Side-chain replacements in an antibody Fv against a bacterial sugar-phosphate isomerase

The target is a bacterial RpiB/LacA/LacB family sugar-phosphate isomerase: MKKDISFSIGSDAVSASVIKAKEFLDKSNYKYISHGSISGGKSNWVEIAKNVAQDVQNGVSDYGIIFCATGTGVSIVANKFKGIRAALCNNKEIAIAARKWNDANILTMGMMSVKEEDVEEIILSWINTGVDTSELKNIQSIGEIES

The starting Fv, with heavy (H:) and light (L:) chains each numbered sequentially: VH: EVQLQQSGPELVQPGASVKISCKTSGYTFTEYWIHWVKQSHGKSLEWIGGINPKKGSASYKQSFKDKATLTVDKSSSTAYMELNSLTSEDSAVYYCATQTYDYWGQGTLVTVSA VL: DILLTQSPAILSVSPGERVSFSCRASQSILSMLHWFQQRINGSPRLLIEYADLRVSGIPSRFSGSGSGTDFTLTINSVESEDIADYYCQQIYNEPYTFGSGTKLEIK

Modelled complex:
């Protein structure tokens, strides 16, 4: 079940947090596509967020993970894409809430805020958490805004 | 509200097969995993496996890989577990549960006797 | 497989007492641990997720703590409705194993 999930992962820099995320995905045998600095290319944070959002939107990847300095810019860009619900989650509790209450499909993190030792726990909490049904009508209303 | 409604009790003979259903409602069936759990009388809970309804792909605990088959029917929002070649050791209550384990079916009692 | 060891097998307490349930993992599972209550003839009921997060609708007398390998479920003031079996489950790696359970009895 975990191995069945695929990711699109992007960052505009290489940091300990980004390396830890990639190492976690590798050791857990998750399939993923890389964008930006972690793929060896040079792209600005707007282009990286766009590429990850498109991978998720088009069903190429099930989920996205995007780092930048604060995580805020990549969240803004990703949320311009229909069907994308990007959430800035710098700790486990927010990652769980983003899944439960927002059905977030892209996890964003700030390299300035997320410690490398917390990255695995944030990602595991994200992928193991499903939607709270009390929020389904609110979540559906997000899609109505995009029309 | 989320509901998982399981099929009723089964009394079967050794060597037979049984197919348990778990009909879901109150959420988008294809977006979240369904887990299956066994509980033998007087014993703890044992994870059997889970299924991704969107992809139809299943994962199993090794000891159940040749015993259980998990499937889904997207059109009816129903998950199924088939148990084959039943023995008395398969007598148990079987549960389905949502991805985060916050909702469970009522359980299906399977009794295997000659 | 990750082994979860629950102790003790049976807790027998009086109403209003504080009780603690222990769950120990054979390796670090971070905070990837759930606690369940199962009353007689009932389905499991999720109480605490991710070691310390109380599920909506669960009374505030229930709390969880721990990370890594050692985890605790606590009921601050036991009530008669708390008579049940209590299980921990790890969700770190497949297969998602359960502990053997602790039975709570009220004197």
């Amino acid at each position: 079940m975990k191995k069945d999930i695929s990711f699109s992962i992007g960052s505009d820099a290489v940091s300990a947090s980004v390396i830890k995320a990639k190492e976690f995905l590798d050791k857990s045998n998750y399939k993923y596509i890389s964008h930006g600095s972690i793929s060896g290319g040079k792209s600005n944070w707007v282009e990286i967020a766009k590429n990850v959002a498109q991978d998720v939107q088009n069903g190429v990847s099930d989920y996205g993970i995007i780092f930048c300095a604060t995580g805020t810019g990549v969240s803004i860009v990703a949320n311009k894409f229909k069907g994308i619900r990007a959430a800035l989650c710098n700790n486990k509790e927010i990652a769980i809430a983003a899944r439960k209450w927002n059905d977030a499909n892209i996890l964003t993190m700030g390299m300035m805020s997320v410690k490398e030792e917390d990255v695995e726990e944030i990602i595991l909490s994200w992928i193991n958490t499903g939607v709270d049904t009390s929020e389904l009508k609110n979540i559906q209303s997000i899609g109505e805004i995009e029309s | 509200e989320v509901q998982l409604q399981q099929s009723g009790p089964e009394l079967v003979q050794p060597g037979a097969s049984v197919k348990i259903s778990c009909k879901t409602s109150g959420y988008t069936f294809t977006e979240y995993w369904i887990h299956w759990v066994k509980q033998s009388h007087g014993k703890s809970l044992e994870w059997i496996g889970g299924i991704n309804p969107k992809k139809g792909s299943a994962s199993y605990k090794q000891s159940f890989k040749d015993k259980a088959t998990l499937t889904v029917d997207k059109s009816s929002s129903t998950a199924y577990m088939e148990l084959n070649s039943l023995t008395s050791e398969d007598s148990a209550v079987y549960y389905c549960a949502t991805q985060t384990y916050d909702y469970w079916g009522q359980g299906t009692l399977v009794t295997v006797s000659a | 497989d990750i082994l979860l060891t629950q102790s003790p097998a049976i807790l027998s307490v009086s109403p209003g007492e504080r009780v603690s349930f222990s769950c120990r993992a054979s390796q670090s599972i971070l905070s990837m641990l759930h606690w369940f209550q199962q009353r007689i003839n009932g389905s499991p009921r999720l109480l605490i997720e991710y070691a310390d997060l109380r599920v909506s609708g669960i009374p505030s007398r229930f709390s969880g703590s721990g990370s890594g390998t050692d985890f605790t479920l606590t009921i601050n003031s036991v009530e008669s409705e708390d008579i049940a079996d209590y299980y921990c489950q790890q969700i770190y790696n497949e297969p998602y194993t359960f502990g053997s359970g602790t039975k709570l009895e009220i004197k």

Every structure and outcome here is a computed prediction, and nothing was measured.

The mutant bearing H:S57K/L:S31Y is predicted to fall far below the starting design. Originally, H:Ser57 in CDR-H2 hydrogen-bonds to target Asp4, and L:Ser31 in CDR-L1 to target Lys92 and Glu121. The mutant cannot be placed reliably on the target. Larger side chains may not fit where these serines sit, though either replacement could be responsible.

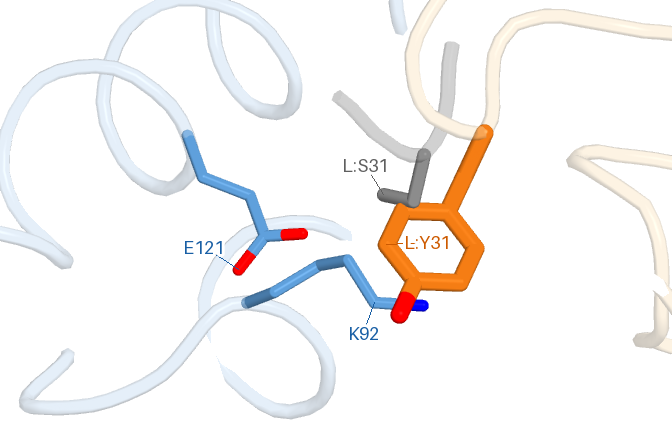
L:S31Y near target Lys92 and Glu121, with the old side chain gray, the new one orange and target residues blue. Throughout, dashed lines are the polar contacts of just the one model drawn; only those that persist from model to model count as bonds in the text.

With H:K55R/L:L30W, predicted binding worsens sharply. H:Lys55 normally forms salt bridges with target Asp4 and Asp62, while L:Leu30 rests against target Glu120 and Glu121. Arginine preserves the charge, so shape or bulk is a likelier problem, but there is no trustworthy complex to inspect.

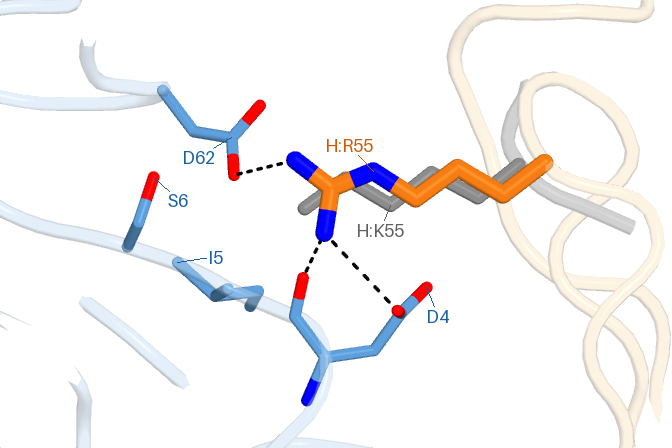
H:K55R near target Asp4, Ile5, Ser6 and Asp62.

The H:G50D mutant is judged equivalent to the start in predicted binding and is not kept. This CDR-H2 glycine only grazes target Met1, whereas aspartate forms a salt bridge with target Lys3. Meanwhile H:Trp33 and H:His35 lose their packing on Met1, and L:Tyr50 loses a bond to the backbone of target Thr129. Gains and losses appear to cancel.

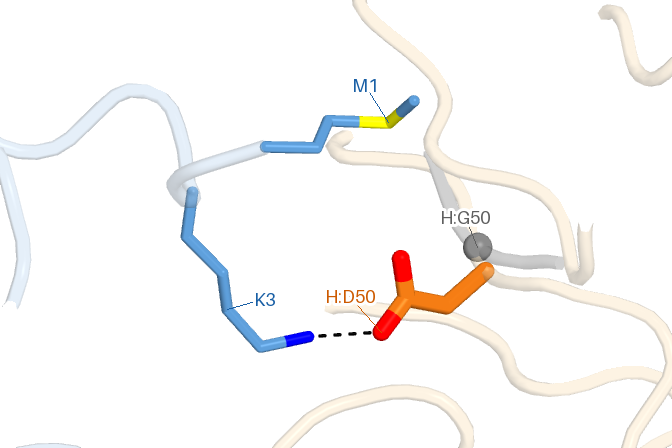
H:G50D near target Met1 and Lys3.

H:E31Y strengthens predicted binding and becomes the current lead. The CDR-H1 glutamate has no persistent partner, but tyrosine reaches target Leu136, a nonpolar side chain well suited to an aromatic ring. Next door, H:Tyr32 gains a hydrogen bond to the backbone of target Val131 and packing against Thr133, suggesting that the whole loop settles more closely.

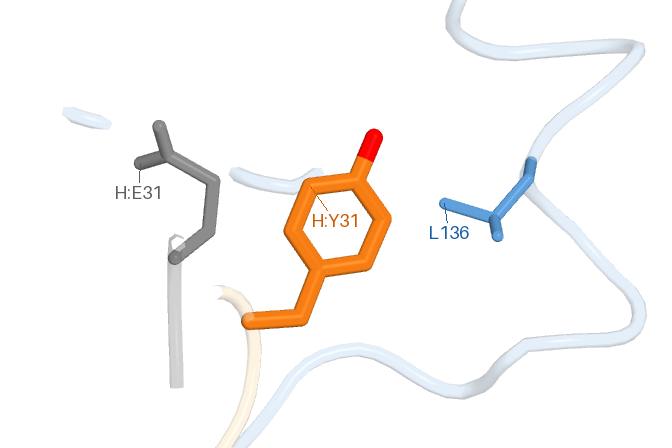
H:E31Y near target Leu136.

The predicted affinity conferred by L:Y50L trails that of the current lead by a wide margin. In CDR-L2, L:Tyr50 lies against target Lys92, Ile96, Ser125 and Asn128, and hydrogen-bonds to Lys92, Ser125 and Thr129. Leucine retains only the Ile96 contact, and H:Gln99 also loses its bond to the backbone of target Ile127. Despite some new contacts elsewhere, hydrophobicity alone seems a poor substitute for tyrosine's reach, flat ring and hydroxyl.

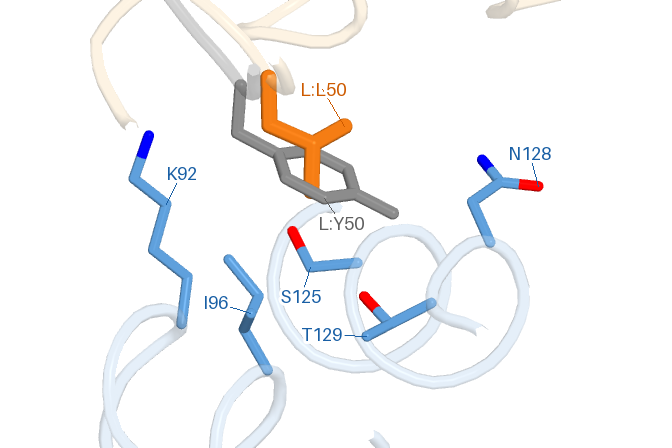
L:Y50L near target Lys92, Ile96, Ser125, Asn128 and Thr129.

H:N52Y/L:L53R gives a worse predicted binder. In CDR-H2, asparagine's hydrogen bond to target Asp4 gives way to glancing tyrosine contacts with Asp62 and Tyr63. In CDR-L2, leucine's packing on target Glu93 is exchanged for an arginine that touches Ile96 but sits near the like-charged Lys100. H:Tyr31 also leaves target Leu136. Any of these could contribute.

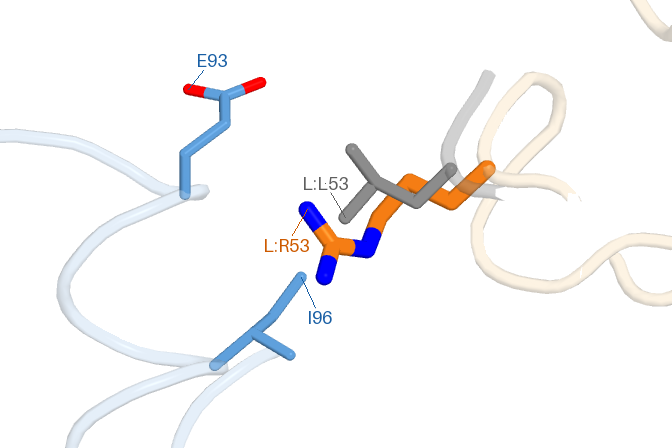
L:L53R near target Glu93 and Ile96.

The mutant bearing H:H35Y/H:T100Y is predicted to underperform the current lead. In CDR-H3, the new H:Tyr100 extends threonine's contact with target Thr129 to Asn128 and Gly130. However, H:Tyr35 loses histidine's packing on target Met1, H:Gln99 loses its Ile127 bond, and CDR-H1 gives up contacts with Val131 and Thr133. The added bulk may displace its neighbors.

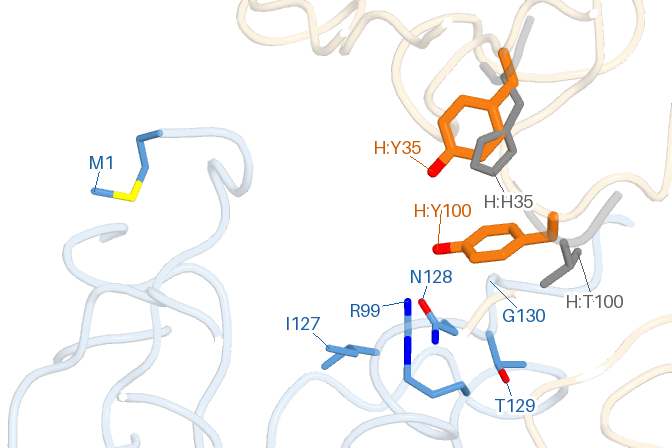
H:T100Y and H:H35Y near target Met1 and the Ile127 to Gly130 stretch.

Modelled binding with L:S31L/L:Y96M worsens severely, and no dependable binding orientation emerges. L:Tyr96 in CDR-L3 only brushes target Lys2 and Asn128, whereas L:Ser31 bonds to target Lys92 and Glu121. Putting a greasy leucine beside those charges is the more obvious suspect, although the pairing prevents a firm assignment.

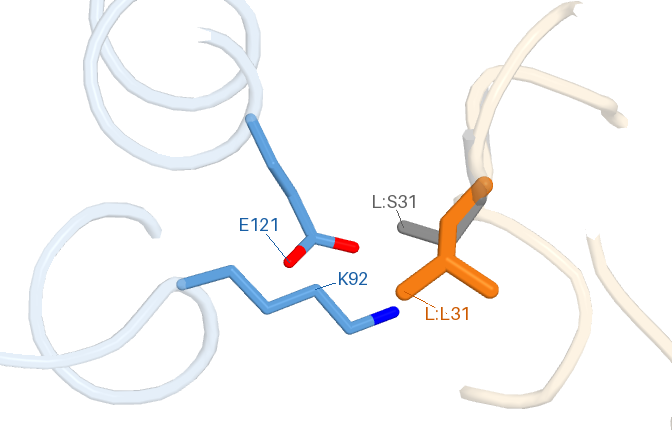
L:S31L near target Lys92 and Glu121.

The L:M32D/L:E49W mutant is judged far worse than the current lead in predicted binding. L:Met32 ordinarily packs against target Glu121 and Leu124, and framework residue L:Glu49 pairs with target Lys100. Aspartate would bring negative charge toward Glu121, and tryptophan cannot keep the salt bridge. Both explanations are inferences, since the mutant yields no reliable complex.

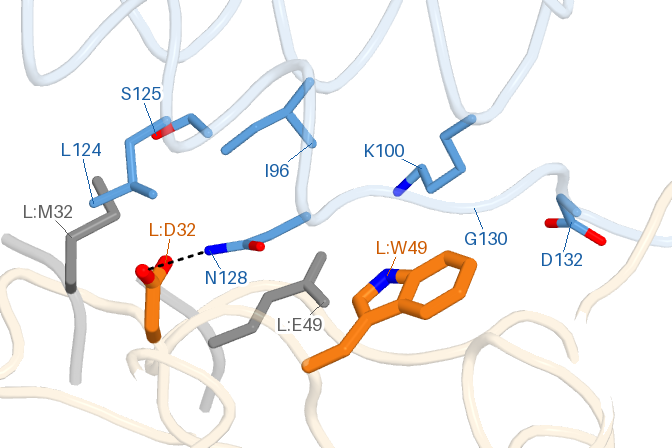
L:M32D and L:E49W near target residues including Ile96, Lys100, Leu124 and Ser125.

H:W33R/H:T100D strengthens predicted binding, and both replacements join the current lead. H:Trp33 packs against target Met1, Asp4 and Ile5, while arginine makes only light contact, though it brings positive charge near Asp4. H:Asp100 keeps threonine's contact with target Thr129 and adds a hydrogen bond to the Gly130 backbone. A short hydrogen-bond acceptor may suit this loop better than the tyrosine tried earlier, but the credit cannot be divided between the replacements.

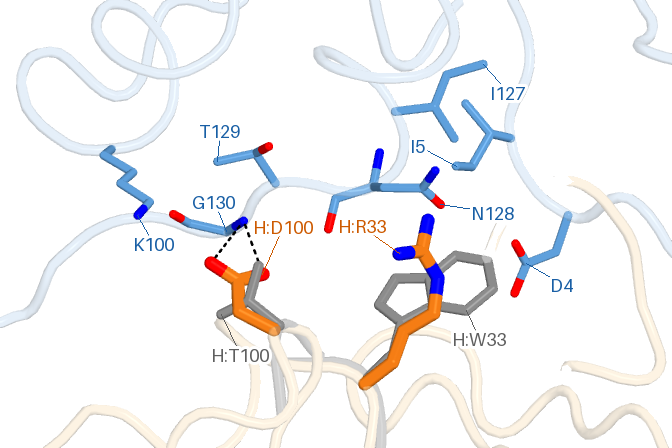
H:T100D and H:W33R near target Asp4, Ile5, Thr129 and Gly130.

The expected affinity with L:Y50I/L:D52G trails that of the current lead. Like leucine before it, isoleucine keeps only target Ile96 from tyrosine's network. Glycine removes the salt bridge from L:Asp52 to target Lys92, along with an unfavorable approach to Glu93. The result again points to the value of L:Tyr50, although the contacts do not explain why this drop is smaller.

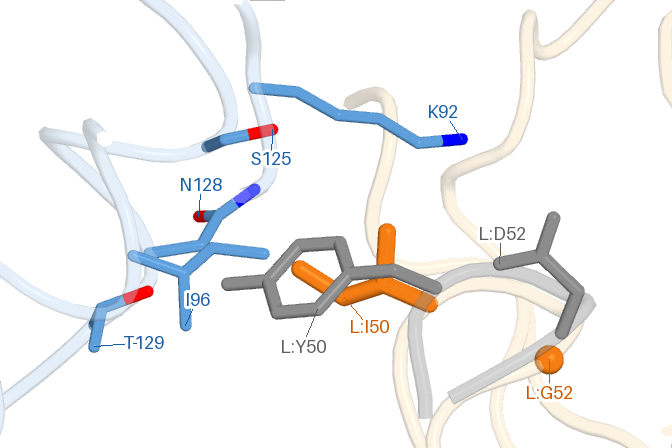
L:Y50I and L:D52G near target Lys92, Ile96, Ser125, Asn128 and Thr129.

H:Y32F brings no real change in predicted binding and is not carried forward. Phenylalanine preserves the packing on target Gly130, Val131 and Thr133 but loses the hydrogen bond to the Val131 backbone. That bond seems dispensable while the ring is present.

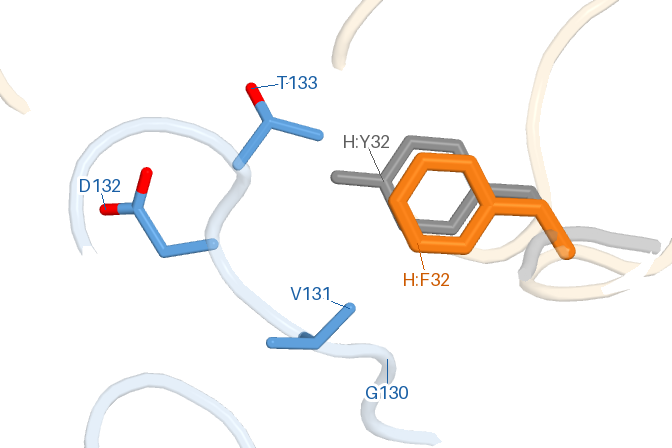
H:Y32F near target Gly130, Val131, Asp132 and Thr133.

The mutant bearing L:N93E is predicted to perform like the current lead, which stays in place. This CDR-L3 asparagine just skims target Lys3, and glutamate finds no lasting partner. A nearby opposite charge evidently does not guarantee a salt bridge.

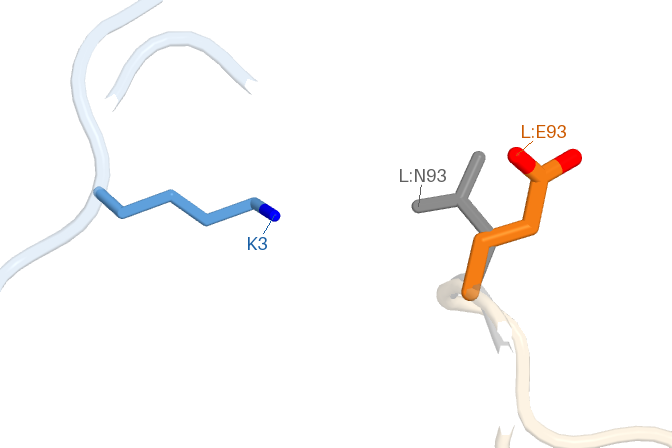
L:N93E near target Lys3.

With L:L30W/L:M32Y, predicted binding deteriorates greatly, leaving no credible bound arrangement. The original leucine and methionine lie against the target helix carrying Glu120, Glu121 and Leu124, where bulky aromatics may not fit. Both mutants containing L:L30W fare badly, although it is never tested alone.

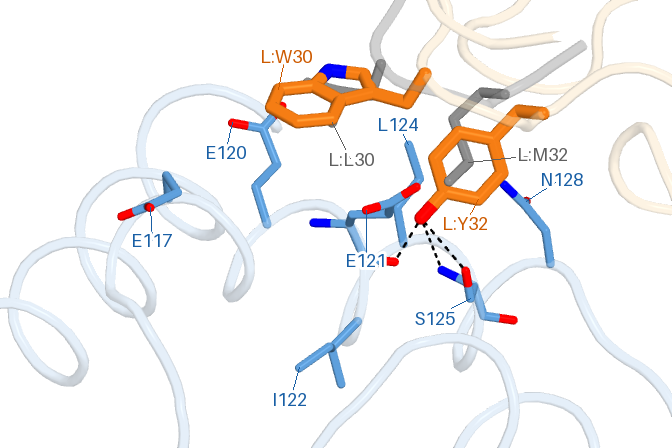
L:M32Y and L:L30W near target residues including Glu120, Glu121 and Leu124.

The L:S31N/L:N93L mutant is judged much worse in modelled binding. L:Asn31 still touches target Lys92 and Glu121 and keeps its backbone bond to Glu121, but serine's side-chain hydrogen bonds disappear. L:Tyr50 also loses its packing on target Asn128, while L:Leu93 makes no stable contact. Since L:Asn93 was already replaced harmlessly, position 31 is the likelier cause, and even a polar substitute may lack serine's fit.

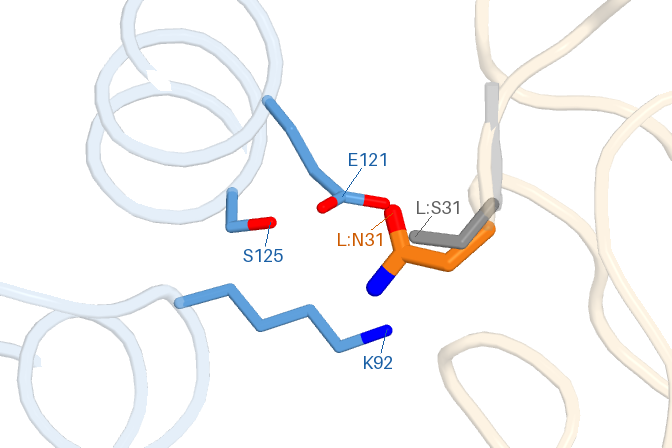
L:S31N near target Lys92, Glu121 and Ser125.

H:Y32Q/L:Y96K strengthens predicted binding and becomes the current lead. H:Gln32 keeps the contact with target Gly130 and the Val131 backbone bond but releases Thr133. H:Thr28 and H:Tyr31 now pack on Thr133, with H:Thr28 adding a backbone hydrogen bond. L:Lys96, like the tyrosine it replaces, only grazes target Asn128. A rearranged CDR-H1 plausibly outweighs bonds lost at L:Ser31 and L:Tyr50, though neither replacement is isolated.

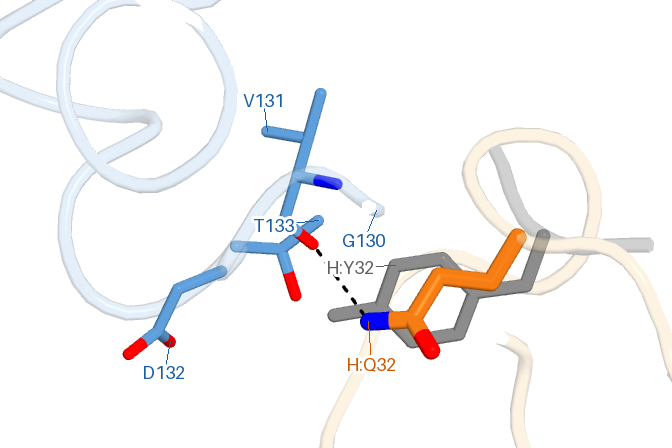
H:Y32Q near target Gly130, Val131, Asp132 and Thr133.

The best design overall carries H:E31Y/H:Y32Q/H:W33R/H:T100D/L:Y96K. It is predicted to bind far better than the start, with a confidently modelled interface in which H:Arg33 forms a salt bridge to target Asp4.

Its sequence is: VH: EVQLQQSGPELVQPGASVKISCKTSGYTFTYQRIHWVKQSHGKSLEWIGGINPKKGSASYKQSFKDKATLTVDKSSSTAYMELNSLTSEDSAVYYCATQDYDYWGQGTLVTVSA VL: DILLTQSPAILSVSPGERVSFSCRASQSILSMLHWFQQRINGSPRLLIEYADLRVSGIPSRFSGSGSGTDFTLTINSVESEDIADYYCQQIYNEPKTFGSGTKLEIK

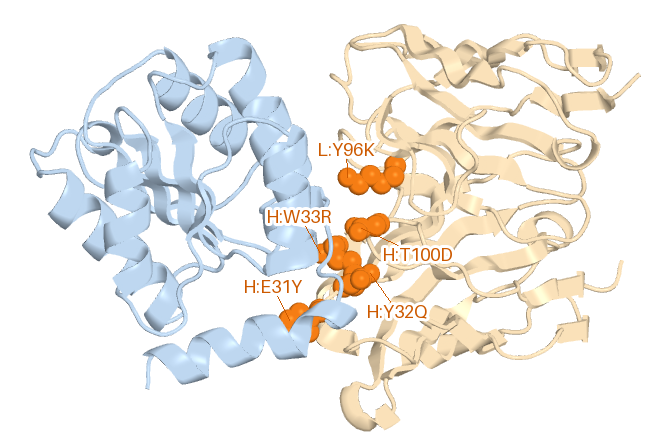
The final complex, with the target pale blue, the binder pale orange and side chains that differ from the start as orange spheres.

On the light chain, the predictions favor keeping what already fits the target's helices. The clearest case is L:Tyr50, with its ring against target Ile96 and Ser125 and its hydrogen bond to Thr129. Paired replacements also support small, polar L:Ser31 beside target Lys92 and Glu121, flanked by aliphatic L:Leu30 and L:Met32, and acidic L:Glu49 and L:Asp52 facing target Lys100 and Lys92.

On the heavy chain, the predictions favor an aromatic at H:31 for target Leu136. In combination with other replacements, they also favor glutamine at H:32 and aspartate at H:100 to bond with the backbone of target Val131 and Gly130. Target Asp4 and Asp62 are best met by polar or basic residues, namely H:Arg33, H:Asn52, H:Lys55 and H:Ser57. The things to avoid are aliphatic substitutes for L:Tyr50, extra bulk across light-chain positions 30 to 32, and probably new charges beside like charges on the target.